A phenylalanine on an exposed β-strand stood at the centre of the chosen site on the target, a DUF1579 domain-containing protein from Chitinophagaceae. Hydrophobic side chains lay beside it, with charged ones around the rim.

Target sequence: MRPLLLCCLLLVLTPAMAQERADAAAFRQMSWLEGTWKGLANKKPFYEAWRFANDSTIVNLSIEITGTDTLVKESGALRLRGGHIYLGEAPTQWTASRLRAGELVLRNDSLRFSNTIIWLHSPEDHWLTILEHPRSTVFYDMTRDAALDRKVTDWIATRRGGR

Starting sequence of the 74-residue minibinder: MIDDDDDDEEDYEKVKKEIKELLKEIDENDDDYVFIYEGRESMTPGELRIFYRALAELLPENGISELVVRFPLK

The predicted pose of the binder on its target:
Amino acid sequence: MRPLLLCCLLLVLTPAMAQERADAAAFRQMSWLEGTWKGLANKKPFYEAWRFANDSTIVNLSIEITGTDTLVKESGALRLRGGHIYLGEAPTQWTASRLRAGELVLRNDSLRFSNTIIWLHSPEDHWLTILEHPRSTVFYDMTRDAALDRKVTDWIATRRGGR
Amino acid sequence: MIDDDDDDEEDYEKVKKEIKELLKEIDENDDDYVFIYEGRESMTPGELRIFYRALAELLPENGISELVVRFPLK
């Protein structure tokens, strides 16, 4: 009797993980993220590209533009694994706590402070990013860059064209 | 207050109207703008998410590409 009551007490003290359950159909609600995006940070452009690698993975490609040169590098991924959605890899891994059409909320449970990312897809086809920190929240309005998207797509094709 | 809060269209539209007024002040002082908002501590997690969503969705129509919102602790 007492060991069972102690186990029940321990279960009450264990915090429930705030993770959103998802399947492949739910993950496809992120299909709007696929493409190449431009934002401004401190009046300077920055770029991010996302591509489905398969039905459970959307890879992030970081993009650096120097004059006429465009450097593309894999830098992370949004992954569906075991019914949950993750951004990045341990130990700096974000987990989805909410997924709706045009909305993803990510949290990094390894941080001692709340650190939340919110991604919204607007009706005007913008990627609105919200980065919550303890004392401030930063917002970016990301727009598609069709010319850069073509360059990224060519880069991917070249990398995979030889196999 | 719970992760499973759904947006209420009436609540969202009321918050959106309030934010439109605040953004007029931001546009007048705009360079790497820091928006100071003292009401964060009175919001539930659900209210805060609605506030963030409304603010983010208003950025494009106000020509704001980057916004920093600070929440003073007082």
């Amino acid at each position: 009797m007492r060991p069972l009551l102690l186990c029940c007490l321990l279960l009450v003290l264990t915090p429930a993980m705030a993770q959103e359950r998802a399947d492949a159909a739910a993950f496809r609600q992120m299909s709007w993220l696929e493409g190449t995006w431009k934002g401004l940070a401190n009046k300077k452009p920055f770029y991010e590209a996302w591509r489905f690698a398969n039905d459970s993975t959307i890879v992030n490609l970081s993009i650096e533009i120097t004059g006429t040169d465009t450097l593309v590098k894999e830098s992370g991924a949004l992954r569906l694994r075991g019914g949950h959605i993750y951004l990045g890899e341990a130990p700096t891994q974000w987990t989805a706590s909410r997924l709706r059409a045009g909305e993803l909320v990510l949290r990094n449970d390894s941080l001692r402070f709340s650190n939340t990312i919110i991604w919204l897809h607007s009706p005007e086809d913008h990627w609105l990013t919200i980065l919550e920190h303890p004392r401030s929240t930063v917002f970016y309005d990301m727009t598609r860059d069709a010319a850069l998207d073509r360059k990224v797509t060519d880069w991917i094709a070249t990398r995979r064209g030889g196999r | 207050m719970i992760d499973d809060d759904d947006d209420d269209e009436e609540d969202y539209e009321k918050v959106k109207k309030e934010i439109k007024e605040l953004l007029k002040e931001i546009d007048e002082n705009d360079d790497d703008y820091v928006f100071i908002y003292e009401g964060r501590e009175s919001m539930t997690p659900g209210e805060l998410r609605i506030f963030y969503r409304a603010l983010a969705e208003l950025l494009p129509e106000n020509g704001i590409s980057e916004l920093v919102v600070r929440f003073p602790l007082k």

All structures and binding outcomes described here were computed from models of the complex, and none was measured.

At the start, the binder's second strand paired with the target strand bearing that phenylalanine, Phe139, while its second helix lay across target Leu120, Leu128, Ile130 and Phe139. Each mutant was compared with its parent, the best design up to that point.

## Leu67→Tyr

Relative to the parent, Leu67→Tyr made a much poorer predicted binder. Leu67, in the binder's second strand, had formed a backbone hydrogen bond with target Phe139 and rested against its side chain. With tyrosine, no reliable complex could be modelled. The larger, rigid ring and its hydroxyl probably did not fit a space suited to leucine.

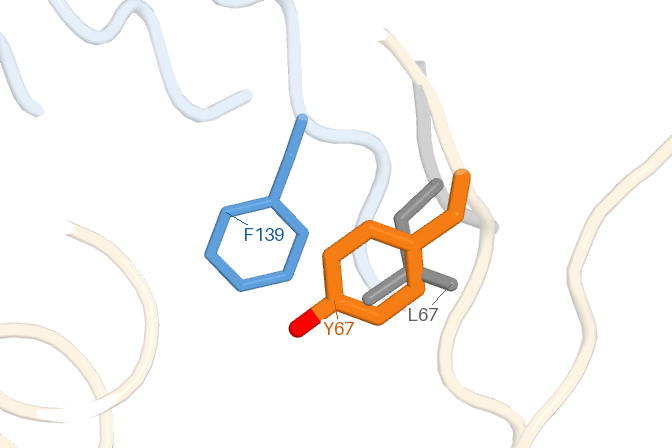
Binder Leu67→Tyr beside target Phe139, with the old side chain in gray, the new one in orange and the target in blue. The close-ups each come from a single predicted structure, whose polar contacts are dashed; the discussion ignores those that don't recur across predictions.

## Val69→Glu

After Val69→Glu, the binder showed a large loss in predicted affinity. Val69, further along the same strand, had paired with the backbone of target Thr137 and touched Phe139. The mutant found no dependable binding position. Glutamate favors strands less than valine does, and burying its charge against an aromatic ring was likely costly.

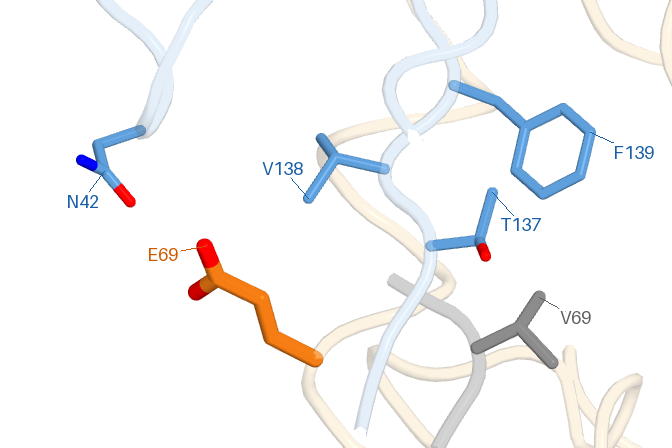
Val69→Glu laid onto the parent's pose, with target Asn42, Thr137, Val138 and Phe139.

## Leu67→Asn

The computed effect of Leu67→Asn on binding was strongly unfavorable. Where leucine had met both the backbone and the ring of target Phe139, asparagine left the placement of the binder uncertain. Asparagine is close to leucine in size but polar. Together with the tyrosine mutant, this suggested that the position needed both moderate size and a nonpolar surface.

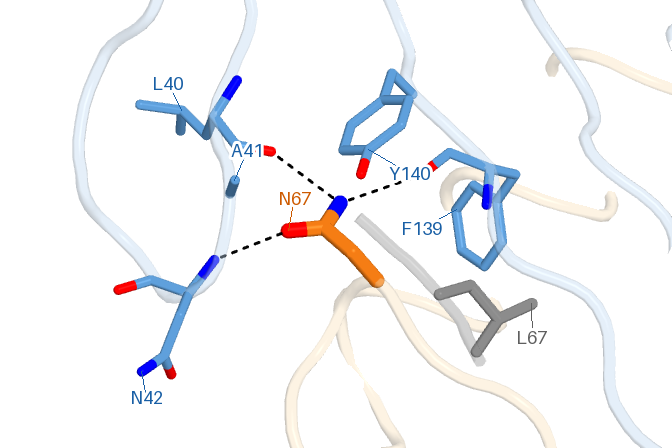
Leu67→Asn near target Leu40, Ala41, Asn42, Phe139 and Tyr140.

## Leu59→Ala

Leu59→Ala gave a far weaker predicted binder than the parent. Leu59 had reached from the binder's second helix to target Phe139, and the shortened mutant yielded no trustworthy complex. Alanine suits a helix well, so the likelier cause was a gap left in the hydrophobic cluster around the ring.

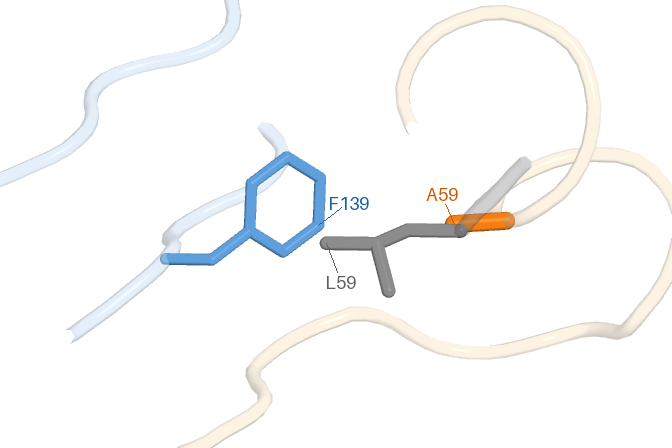
Leu59→Ala next to target Phe139.

## Asp4→Glu

After Asp4→Glu, predicted affinity fell below the parent's. Asp4, in the binder's acidic N-terminal loop, had only grazed target Arg98, and glutamate made no lasting contact. Elsewhere, binder Tyr52 gained contact with target Ile118, but binder Arg49 lost its salt bridge to target Glu103, and binder Arg53 and Ala56 parted from target Leu120 and Ile130, respectively. Why one extra methylene should disturb the helix was unclear.

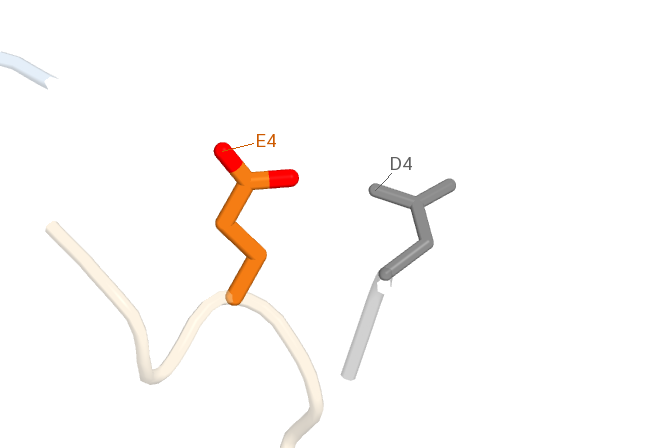
Asp4→Glu with the parent laid onto the mutant's pose and no target residue close enough to draw.

## Ile64→Pro

Ile64→Pro was predicted to be very unfavorable for binding. Ile64, in the loop leading into the binder's second strand, had scarcely reached target Asp141, and the proline mutant could not be placed with confidence. So slight a contact did not account for the loss. Proline restricts the backbone and lacks an amide hydrogen, which may have distorted the approach to the paired strand.

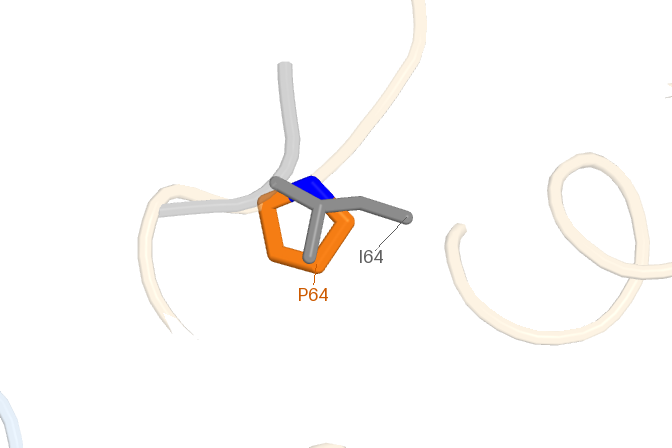
Ile64→Pro, with no target residue near enough to be shown.

## Glu66→Asp

Compared with the parent, Glu66→Asp made a much poorer binder in the model. Glu66, in the binder's second strand, had lain against target Ala41 and Tyr140 and hydrogen-bonded to the backbone of Asn42. Aspartate kept the charge, yet no credible complex emerged. It was probably too short to span the same surface, and it is also a poor strand former.

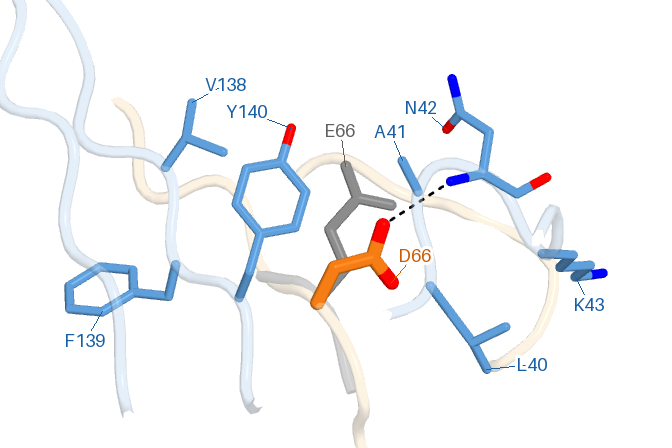
Glu66→Asp among target residues including Ala41, Asn42 and Tyr140.

## Asp4→His

Asp4→His brought a large loss in computed affinity. The faint contact of binder Asp4 with target Arg98 gave way to no stable contact at all. Binder Tyr52 again picked up target Ile118, while binder Ala56 lost target Ile130 and Phe139, and binder Glu57 lost target Leu128. Removing a negative charge could not be the whole explanation, since glutamate had also fared worse, and the local contacts offered no other.

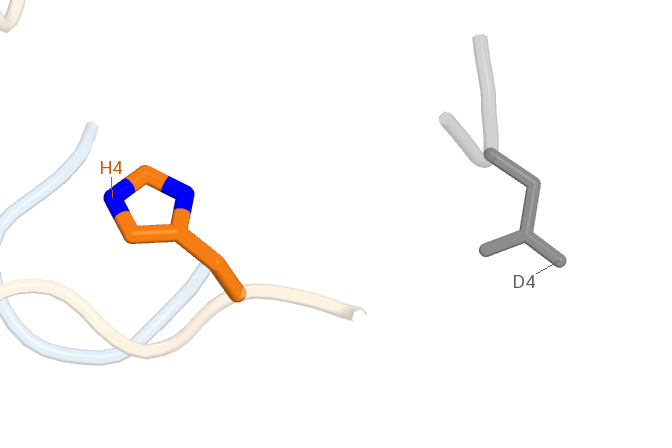
Asp4→His with the parent superposed on the mutant's pose and no target residue within drawing range.

## Ala56→Arg

The predicted effect of Ala56→Arg was strongly unfavorable. Ala56, on the binder's second helix, had nestled against target Leu128, Ile130 and Phe139. With arginine, the models gave no convincing bound arrangement. A methyl group lets a helix lie close to a sheet, whereas a long, charged side chain would probably have found neither room nor water there.

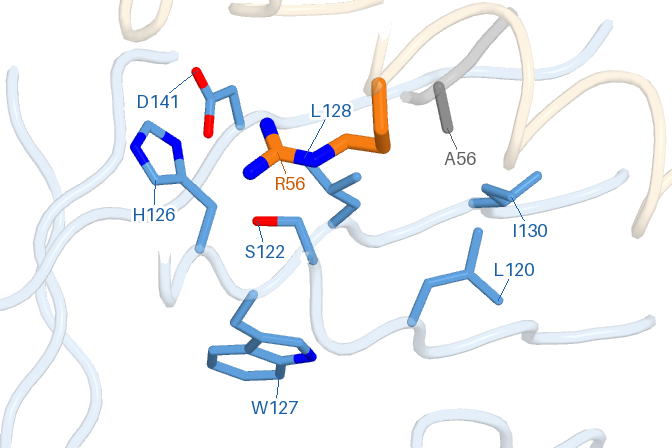
Ala56→Arg laid onto the parent's pose, with target residues including Leu120, His126, Leu128 and Ile130.

## Ala56→Trp

Relative to the parent, Ala56→Trp also made a far poorer predicted binder. The snug fit of alanine against target Leu128, Ile130 and Phe139 was replaced by no well-defined complex. Tryptophan is largely hydrophobic, like this patch, so the similar result with arginine pointed to bulk as the shared problem.

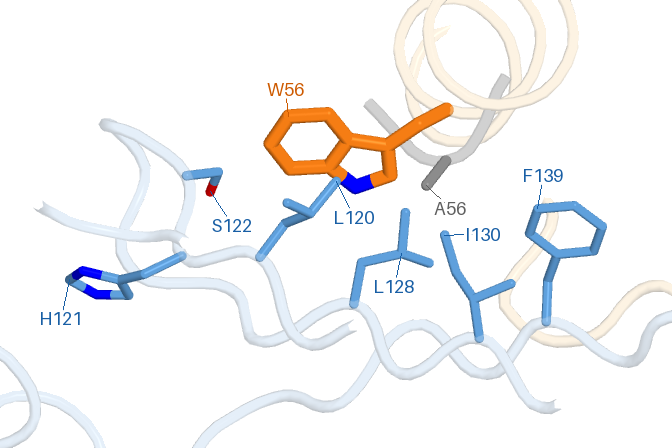
Ala56→Trp facing target residues including Leu120, Leu128, Ile130 and Phe139.

## Glu66→Phe

After Glu66→Phe, the binder showed a loss in predicted affinity. The ring retained contact with target Ala41 and Tyr140 and also lay against Asn42 and Val138, but it could not make glutamate's hydrogen bond to the Asn42 backbone. Broader packing apparently did not compensate for giving up a flexible side chain with a polar tip.

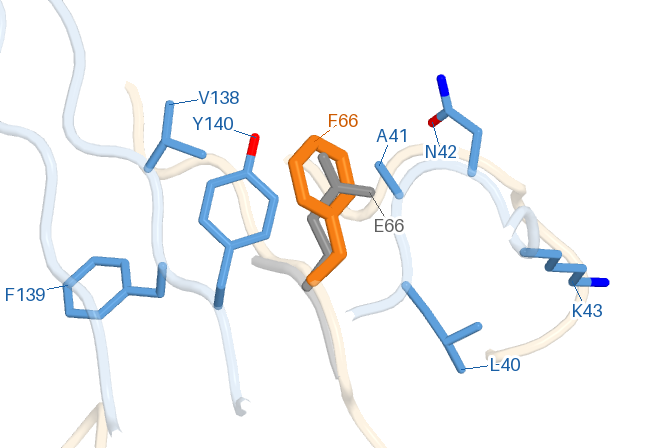
Glu66→Phe among target residues including Ala41, Asn42, Val138 and Tyr140.

## Ser65→Lys

The computed effect of Ser65→Lys was favorable, and this mutant became the parent. Ser65, just before the binder's second strand, had touched target Leu40 and paired with the backbone of Asp141. Lysine kept both interactions and added a hydrogen bond to the Asp141 backbone, while binder Arg40 gained one to the backbone of target Pro134. The longer side chain may have helped secure this end of the strand pairing.

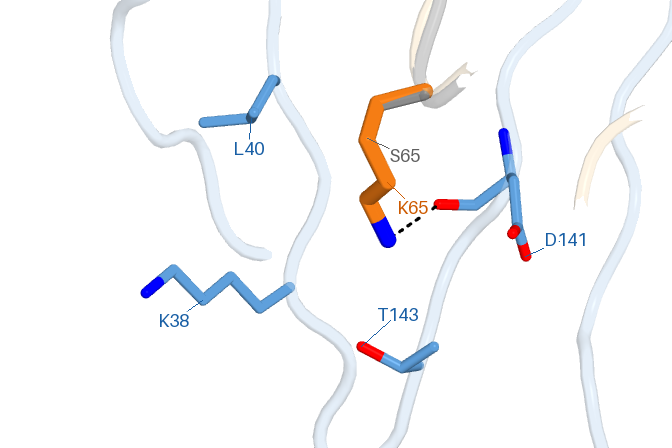
Ser65→Lys with target Lys38, Leu40, Asp141 and Thr143.

## Glu66→Gln

Relative to the new Lys65 parent, Glu66→Gln made an equivalent predicted binder and was not kept. In this parent, Glu66 hydrogen-bonded to target Tyr140 as well as to the Asn42 backbone. Glutamine preserved these bonds and the packing against Ala41 and Tyr140, and binder Phe71 gained contact with target Thr137. The negative charge thus seemed dispensable when length and polarity were retained.

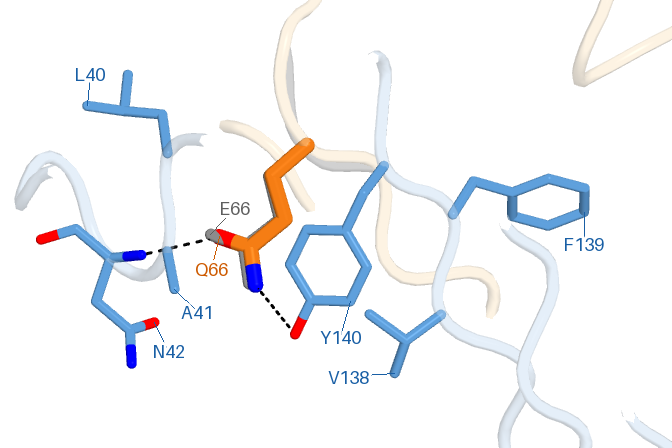
Glu66→Gln near target residues including Ala41, Asn42 and Tyr140.

## Ile2→Tyr

After Ile2→Tyr, predicted affinity remained about level, and the parent was retained. Neither residue, near the tip of the binder's N-terminal loop, made persistent contact with the target. The aromatic ring presumably had nothing there to engage.

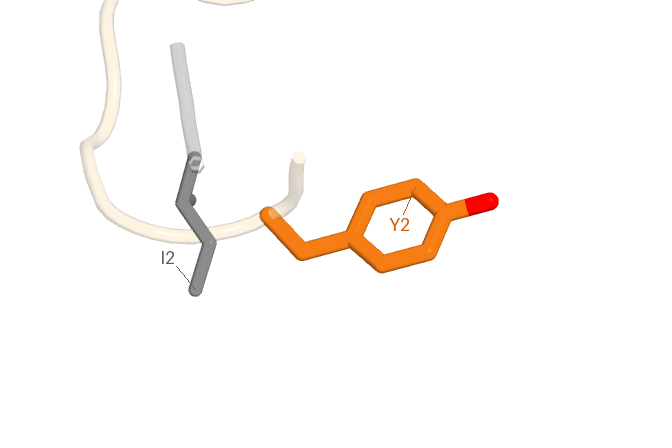
Ile2→Tyr with the parent laid onto the mutant's pose and no target residue close enough to appear.

## Arg40→Lys

Arg40→Lys had essentially no computed effect on binding and was not carried forward. Arg40, in a binder loop, had formed a salt bridge with target Glu132 and a hydrogen bond to the backbone of Pro134. Lysine kept only the salt bridge. This suggested that the charge pairing mattered more than the additional bond made by arginine.

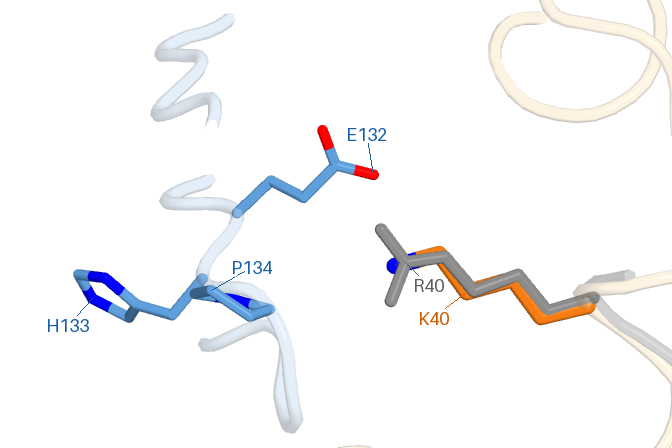
Arg40→Lys beside target Glu132, His133 and Pro134.

## Glu66→Arg

Glu66→Arg gave a predicted binder on a par with the parent, which stayed in place. Arginine kept the contacts with target Ala41 and Tyr140, including the hydrogen bond to Tyr140, and reached Val138, but lost the bond to the Asn42 backbone. Neither that bond nor the sign of the charge therefore appeared essential. Glutamate, glutamine and arginine share a long, flexible stem with a polar end, a combination that aspartate and phenylalanine lack.

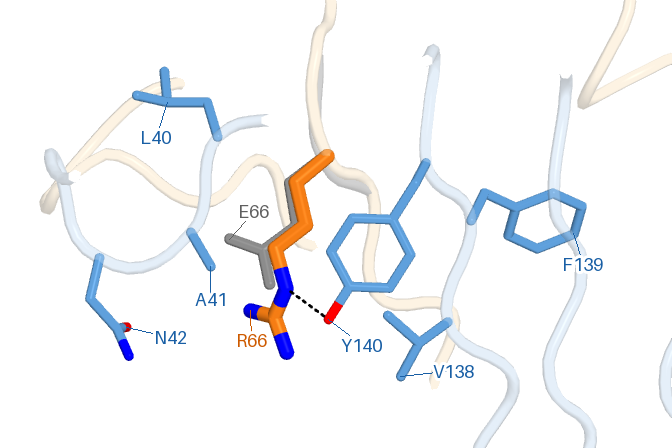
Glu66→Arg near target residues including Ala41, Asn42, Val138 and Tyr140.

## Asp32→Ser

After Asp32→Ser, the binder gained predicted affinity, and this mutant, still carrying Lys65, became the parent. Asp32, in the binder's first strand, had just brushed target Asn42, and serine made similarly light contact with Leu40 and Lys43. Binder Glu66 gained packing against target Leu40 but lost its hydrogen bond to Tyr140, and binder Arg49 stopped packing against target Arg98. These shifts did not clearly explain the gain, though removing a charge from a run of aspartates may have eased repulsion within the binder.

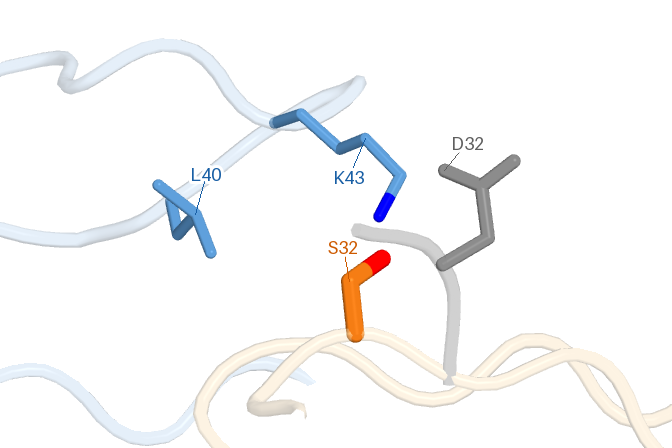
Asp32→Ser with the parent laid onto the mutant's pose, showing target Leu40 and Lys43.

## Tyr33→Gly

The predicted effect of Tyr33→Gly was neutral, and the change was not adopted. Neither tyrosine nor glycine at this position in the binder's first strand held a contact with the target, although neighbouring Ser32 gained a hydrogen bond to target Lys43. The ring apparently contributed little to the modelled interface.

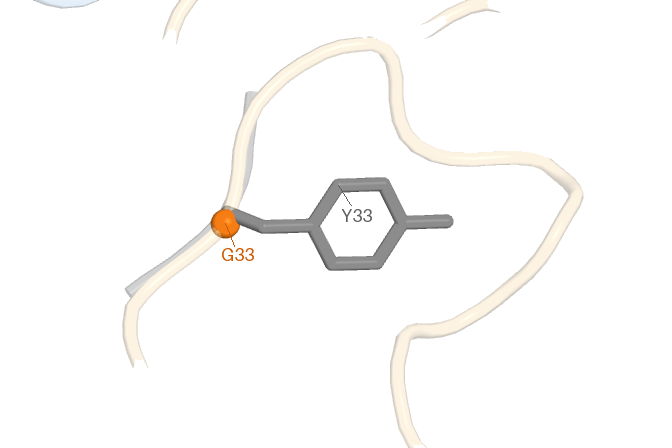
Tyr33→Gly, with no target residue lying close enough to draw.

## Arg40→Thr

Relative to the parent, Arg40→Thr made a poorer predicted binder. Short, neutral threonine gave up the salt bridge to target Glu132 and made no sustained contact in its place. Binder Tyr52 also lost its hydrogen bond to Glu132, while binder Arg49 regained packing against target Arg98. Since lysine had been tolerated, the position seemed to need a positive charge on a long side chain.

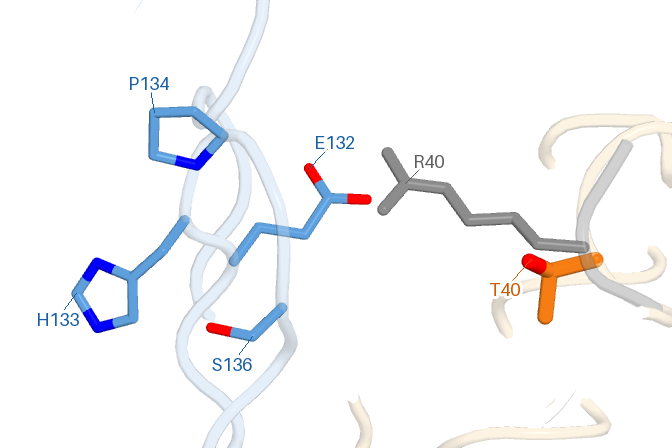
Arg40→Thr beside target Glu132, His133, Pro134 and Ser136.

## What the predictions favored

The best design combined Ser65→Lys and Asp32→Ser. It was predicted to bind far better than the starting design, with a confidently modelled interface.

Final sequence: MIDDDDDDEEDYEKVKKEIKELLKEIDENDDSYVFIYEGRESMTPGELRIFYRALAELLPENGIKELVVRFPLK

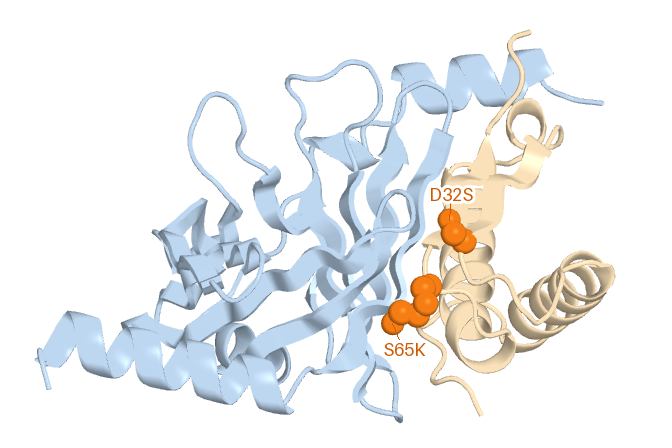
The whole final complex, with the target in pale blue, the binder in pale orange and the side chains that differ from the start as orange spheres.

The predictions favored a binder that extended the target's sheet and enclosed Phe139. Binder residues 65, 67, 69 and 71 paired with the backbone of target Asp141, Phe139, Thr137 and Arg135, respectively. Around the ring, the preferred side chains were aliphatic, with leucine at 59 and 67 and valine at 69, while small Ala56 let the helix lie close. Binder Tyr52, Leu55 and Pro60 completed this face but were never varied.

At the rim, the models preferred long, polar side chains: lysine at binder position 65, glutamate, glutamine or arginine at 66, and arginine or lysine at 40, opposite target Glu132. Serine was favored over aspartate at 32, and positions 2 and 33 tolerated the changes tried.

The changes to avoid, by these predictions, were bulk at 56, truncation at 59, polar or oversized residues at 67, a buried charge at 69, proline at 64, aspartate or phenylalanine at 66, and a short, neutral residue at 40. Asp4 was also best left alone, although its contacts did not reveal why.